The target is a carboxymuconolactone decarboxylase-like domain-containing protein from leotiomyceta. Its binding site consists of helical surfaces and neighboring loops, and the binder is a nanobody. All complexes here are modeled, and all outcomes are predicted from them rather than measured.

Target sequence: MSAPTKTQNCLVPYVDIDAVPAEVAAAITHLPYRRNIFYLLGHSHGSFPRLMSVYANFFDGTRRILPLLDWQLVVLRISAALDAEYEWDVNAPVARINGMPEEKFAALKRSAGGGAEALAKEASFTERDRAILQLVDEQLATYTNTEKTVQQAKKLMTVEELVEVYIVLGVYALIARITKGLRIDLDGEIPGLEEHLNKVVTRD

Starting nanobody: EVQLVESGGGLVQAGGSLRLSCVASGITIEGSFMAWYRQPPGNERDWVATILSGISNSADSVKGRFTVSRDNAKNTLYLQMNSLEPEDTATYYCWDILSNIWGQGTLVTVSS

Predicted starting complex, target first:
Amino acid sequence: MSAPTKTQNCLVPYVDIDAVPAEVAAAITHLPYRRNIFYLLGHSHGSFPRLMSVYANFFDGTRRILPLLDWQLVVLRISAALDAEYEWDVNAPVARINGMPEEKFAALKRSAGGGAEALAKEASFTERDRAILQLVDEQLATYTNTEKTVQQAKKLMTVEELVEVYIVLGVYALIARITKGLRIDLDGEIPGLEEHLNKVVTRD
Amino acid sequence: EVQLVESGGGLVQAGGSLRLSCVASGITIEGSFMAWYRQPPGNERDWVATILSGISNSADSVKGRFTVSRDNAKNTLYLQMNSLEPEDTATYYCWDILSNIWGQGTLVTVSS
């Protein structure tokens, strides 16, 4: 059982794991390493165990519809566009150990907020990457998509993949909202993180 | 009606092994959020391990000795217990976390 973080900038206390219902404690400690986000979300006793199940589906290559790197592309774009440092720090290692090139991380930050023109200038993005990022960027800016953007995405992915982009966007924008809104503390160094991630996030 | 039925408990000498089973009916265990707990005589239930999708985690006291798995075709959750110690003596329960349904338990006694 992991202890709460030692540094606290967060605007609310982290959950005391000994004081929550057993199902909440099980959800908080399910992964073999600790994350402050679970101790934050764990205040919502009814929702958090169910949210954990949703996020676990994206960790599982047999359940995830989007390829791993497309899932991570969406998450990292949300993080870059919303300046969500916590979410970036949690997810960038997942993308990196699974082969996302370093230039793509830089491109995700550099091109955020620059529209289709900025996307087109980034040589590291594929046509499929640009379609995904245009979907995400429009959603974050206007809460909808142009028909042109959706039709272009449909040429490059299945309907199932397209819908999953929206699901990932929604549930990971939730993370950006709570972590920024409540000023979550960064997790700090996690011993053996890469080994843990190789076990818990499975390939396509 | 949802039911979880544990089996496979018994008497075993220290250093031995047992495999516990938890057969589910009325729910599908594939991908589900489930756990093993144990209740030592005269004590409260203690967490042993959880599984969600293909990922499991276990208590430090059993890490490396106990393994959780499931057979989706048989709708069965397993707990493989190796290198058993007298301190592992307890009634073992399986739990479907989101429905909050517990099994009846199976007794494991580890003799020295």

Numbering runs sequentially along each chain, without an antibody scheme. Residues belong to the nanobody unless marked as the target's. The baseline is the best design so far.

## Variant 1

Problem: What does G54V/I55F/S56T, in CDR2, do to the starting design?

Solution: Predicted affinity increases, making this the baseline. G54 only grazes target D60, whereas V54 packs against target F59, D60 and V200. F55 loses isoleucine's backbone hydrogen bond to target H30 but keeps its packing and adds target L31 and A56. Position 56 stays peripheral. Fuller hydrophobic coverage probably helps, though no mutation is isolated.

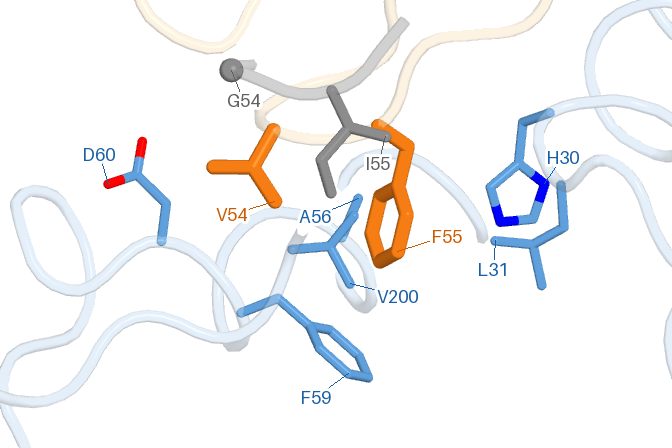
I55F and G54V beside target H30, L31, F59 and V200, with old side chains gray, new ones orange and target residues blue. Here and below, any dashes link polar atoms that lie close in one sampled model; a bond that most other predictions lack is treated as absent in the text.

## Variant 2

Problem: How does G31Y/F33V/L52D, spanning CDR1 and CDR2, fare?

Solution: It ranks far lower, with no reliable pose. In the baseline, F33 rests on target A26, A27 and P49, and L52 on target H30, M52, S53 and A56. Shrinking one and charging the other plausibly undoes this packing.

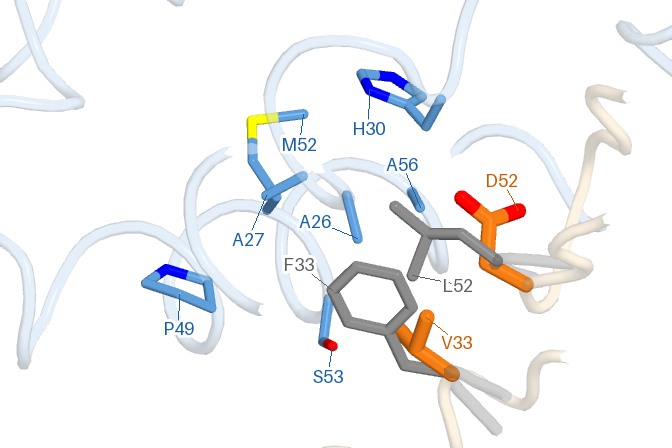
L52D and F33V overlaid on the baseline pose, near target A27, M52 and A56.

## Variant 3

Problem: What follows from G31D/F33W/F55I?

Solution: Predicted binding is much weaker. The new contacts are uncertain, but tryptophan may be too bulky for the place F33 occupies beside target A27, and isoleucine offers less surface than F55. The effect of replacing G31, which skims target R63, cannot be separated out.

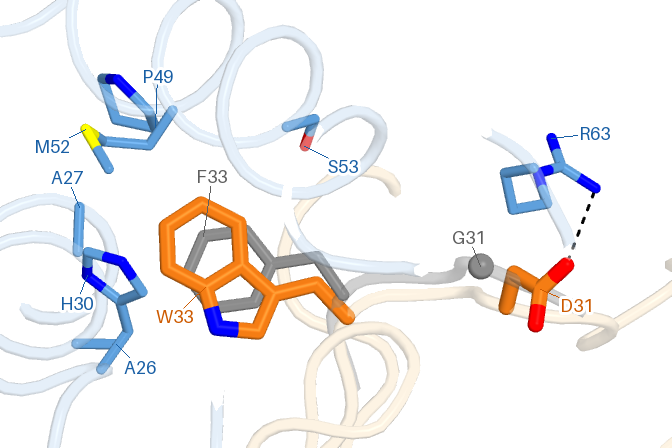
F33W and G31D with target A27, P49 and R63.

## Variant 4

Problem: Where does F33A/T56N/L98F, touching all three CDRs, rank?

Solution: It ranks far below the baseline and yields no dependable complex. Alanine removes the F33 ring, while phenylalanine may fit poorly where L98 lies against target P49 and R50. Either could account for the drop.

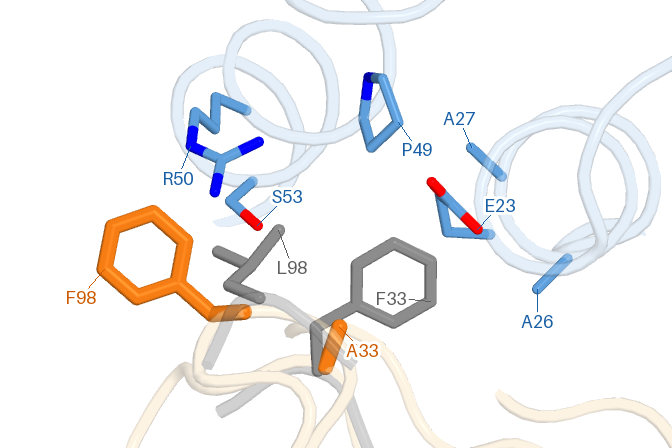
L98F and F33A placed on the baseline pose, with target A27, P49 and R50.

## Variant 5

Problem: How does F33W/L52I/F55R/I97R affect predicted affinity?

Solution: Predicted affinity decreases sharply, and the binding mode is unresolved. All four original residues pack against the target. R97 might complement target E23, but R55 brings charge to the nonpolar patch around target F59 and V200, a likely penalty.

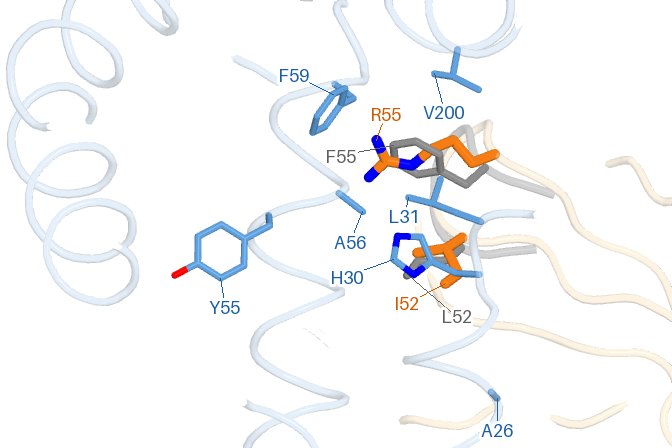
F55R and L52I overlaid on the baseline pose, near target L31, A56, F59 and V200.

## Variant 6

Problem: Is E30S/S53K/I97N computed to be favorable or unfavorable?

Solution: It is computed to be strongly unfavorable, with no trustworthy pose. The nanobody's small S53 hydrogen-bonds to the backbone of target A56, where lysine may not fit. Asparagine may also weaken the packing of I97 on target E23, and E30S removes an acid near target R63.

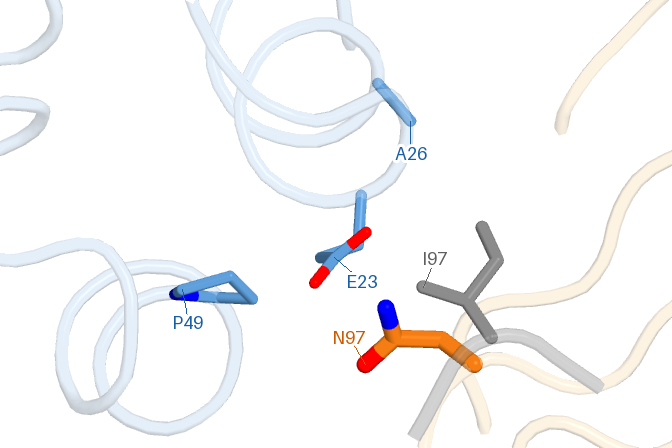
I97N placed on the baseline pose, with target E23, A26 and P49.

## Variant 7

Problem: How does S53A/F55I/S99N compare with the baseline?

Solution: It ranks about level, so the baseline stays. A53 gives up the hydrogen bond but still touches target A56. I55 retains target F59 and V200 while trading target H30, L31 and A56 for target P32, and N99 makes no lasting contact. Elsewhere, E30 gains a salt bridge to target R63 and Y37 a hydrogen bond to target H30, perhaps offsetting lost packing.

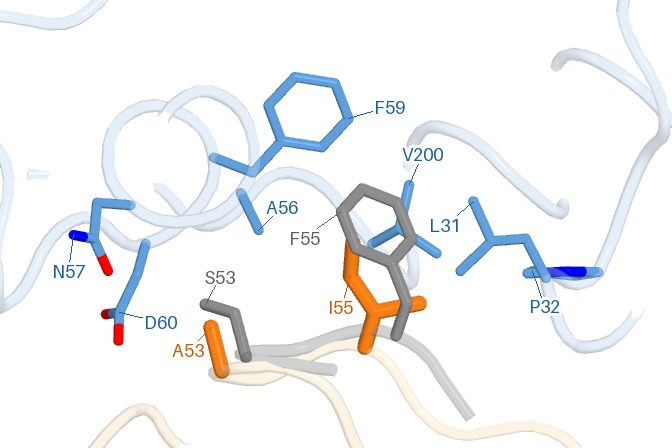
F55I and S53A with target P32, A56, F59 and V200.

## Variant 8

Problem: What is the effect of F33L/L52G/N57S?

Solution: It underperforms badly in silico and cannot be placed with confidence. Glycine removes the L52 side chain from target M52 and A56, and leucine replaces the flat F33 ring, so lost packing is a likely cause. Serine also shortens N57, which hydrogen-bonds to the backbone of target T29 and L31.

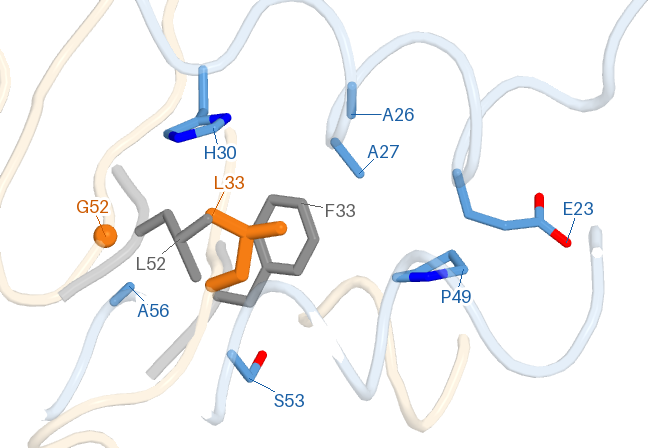
F33L and L52G overlaid on the baseline pose, near target A27, H30 and A56.

## Variant 9

Problem: What happens with G31D/S53A/S99N?

Solution: Predicted binding is stronger, and all three mutations carry forward. Where glycine only skims target R63, D31 forms a salt bridge, and E30 adds another. A53 stays against target A56 without serine's hydrogen bond, and N99 brushes target R50. Since S53A/S99N also appears in the neutral variant 7, charge pairing is a plausible explanation, although that variant also lacks F55.

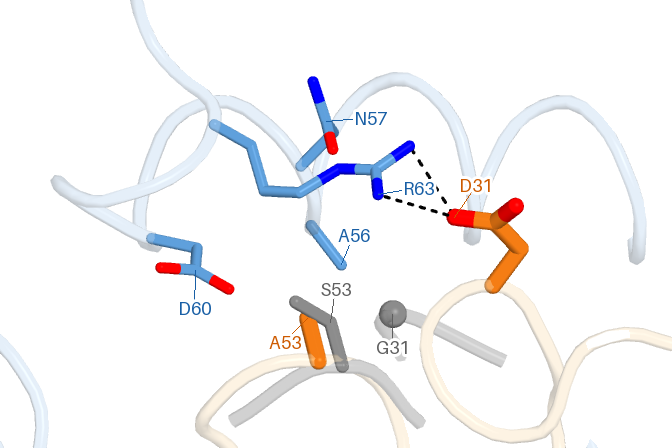
S53A and G31D with target A56, D60 and R63.

## Variant 10

Problem: Where does I29V/M34L/N57G rank?

Solution: Its rank is essentially unchanged, and it is not adopted. Neither CDR1 position contacts the target steadily, before or after. G57 loses asparagine's hydrogen bonds to the backbone of target H30 and L31, while F55 gains packing on target L31. Those bonds appear dispensable here.

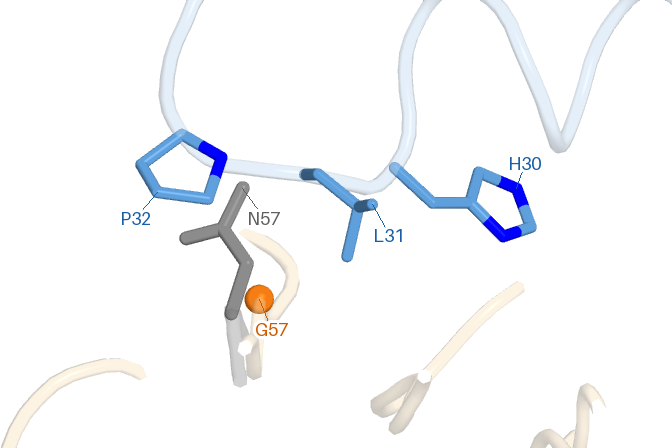
N57G beside target H30, L31 and P32.

## Variant 11

Problem: How does T28I/M34L/N57G/S58Y fare?

Solution: It outperforms the baseline in silico and replaces it. I28 and L34 make no steady contact, G57 again sheds hydrogen bonds, and Y58 only brushes target H30. However, T50 and F55 gain packing on target L31, suggesting that CDR2 settles differently. Comparison with variant 10 points toward T28I or S58Y, but their own contacts do not explain the gain.

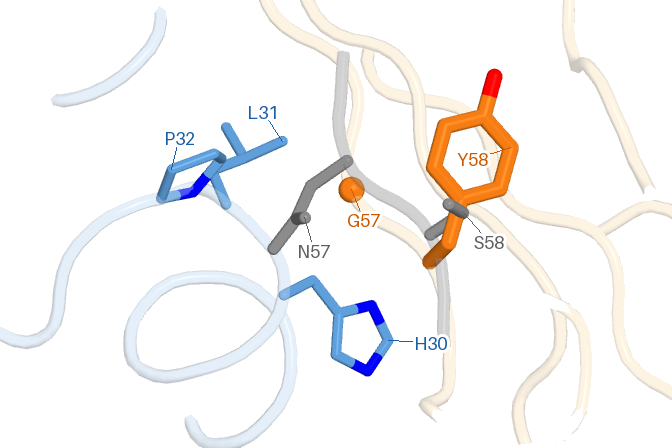
N57G and S58Y beside target H30, L31 and P32.

## Variant 12

Problem: What does T50V/F55G/G57R/L98E do to predicted binding?

Solution: Predicted binding is far weaker, with no credible pose. Valine lacks the hydroxyl of T50, which hydrogen-bonds to target H30, and glycine strips away the F55 ring. Both losses probably matter. E98 could pair with target R50, but it replaces a leucine that packs there.

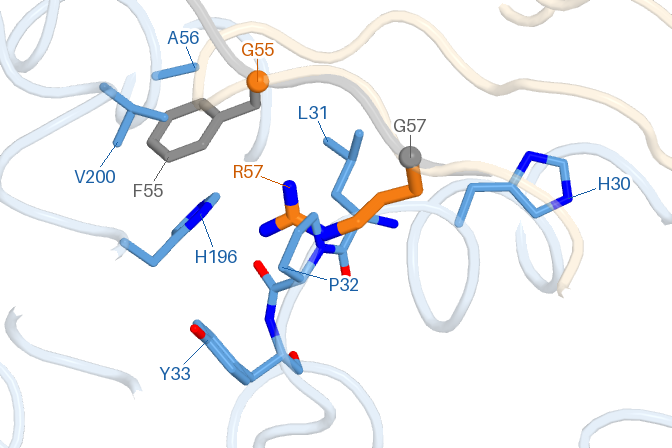
G57R and F55G placed on the baseline pose, with target L31, P32 and V200.

## Variant 13

Problem: Does F33Y/F55Y/L98A raise or lower the ranking?

Solution: It ranks much lower, and its contacts cannot be assigned. F33 and F55 both lie on target L31 among other nonpolar residues, where added hydroxyls may be costly to bury. Alanine also lacks the reach of L98 toward target P49 and R50.

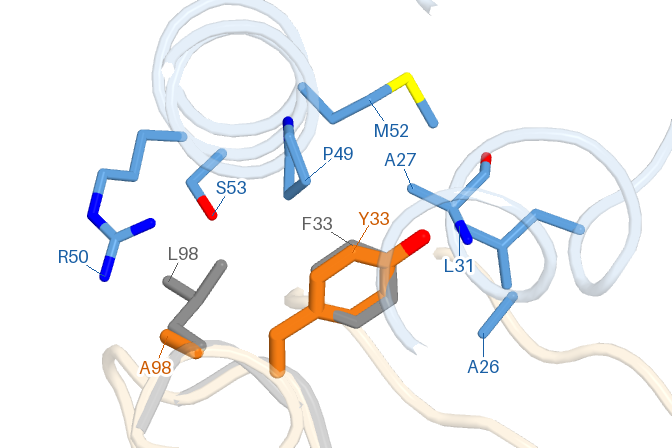
F33Y and L98A overlaid on the baseline pose, near target A27, L31, P49 and R50.

## Variant 14

Problem: What results from F33Y/F55L/G57R/Y58S?

Solution: It is computed to be highly unfavorable, leaving the pose in doubt. Both phenylalanines on target L31 change again, and arginine may crowd the target loop that G57 skirts. The contribution of reverting Y58 is unclear.

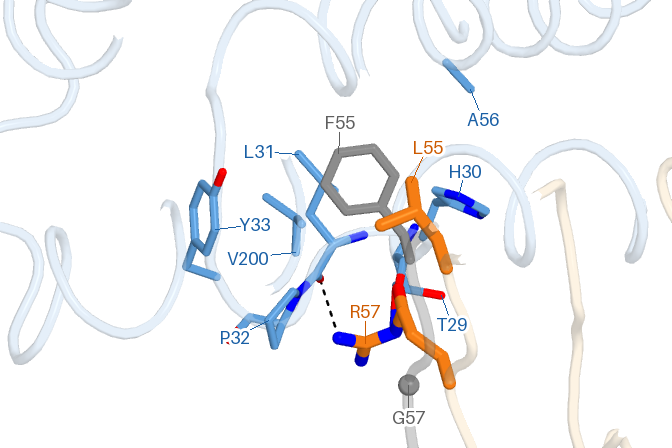
F55L and G57R with target H30, L31, P32 and V200.

## Variant 15

Problem: How does V54G/F55I/G57N, restoring three starting residues, compare?

Solution: Predicted affinity decreases greatly. G54 loses valine's packing on target F59, D60 and V200, while I55 keeps much of phenylalanine's and N57 regains hydrogen bonds to the target backbone. Y37 packing and a W47 hydrogen bond to target H30 also disappear. Because the exchanges at 55 and 57 occur in neutral variants 7 and 10, V54G is the leading suspect, though it is not tested alone.

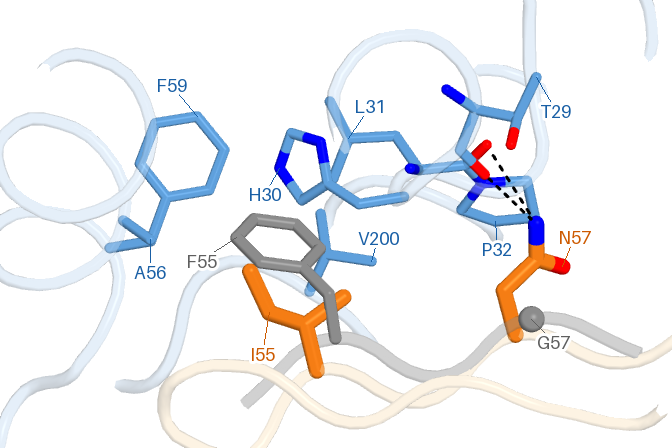
F55I and G57N with target T29, L31, F59 and V200.

## The resulting design

Variant 11 is the overall best and ranks far above the start. It carries T28I/G31D/M34L/S53A/G54V/I55F/S56T/N57G/S58Y/S99N.

Final nanobody: EVQLVESGGGLVQAGGSLRLSCVASGIIIEDSFLAWYRQPPGNERDWVATILAVFTGYADSVKGRFTVSRDNAKNTLYLQMNSLEPEDTATYYCWDILNNIWGQGTLVTVSS

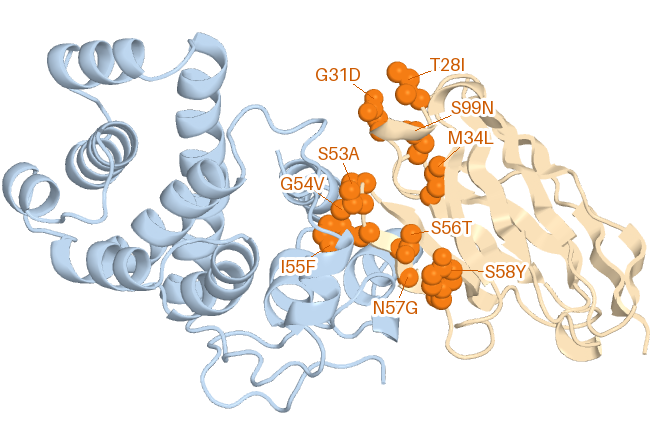
The whole final complex, with the target pale blue, the nanobody pale orange and side chains that differ from the start as orange spheres.

The predictions favor a hydrophobic CDR2, with L52 and a small residue at 53 against target A56, and V54 and F55 over target F59 and V200. Around this core, F33 meets target A27 and L31, while T50 and framework residues Y37 and W47 engage target H30. Acidic E30 and D31 pair with target R63. In CDR3, W95 and I97 cover target E23, and L98 lies on target P49 and R50.

The predictions disfavor variants that replace F33, L52 or L98, put glycine at 54 or 55, or add long positive side chains at 53, 55 or 57. Since mutations always come in groups, these preferences are inferred from recurring patterns.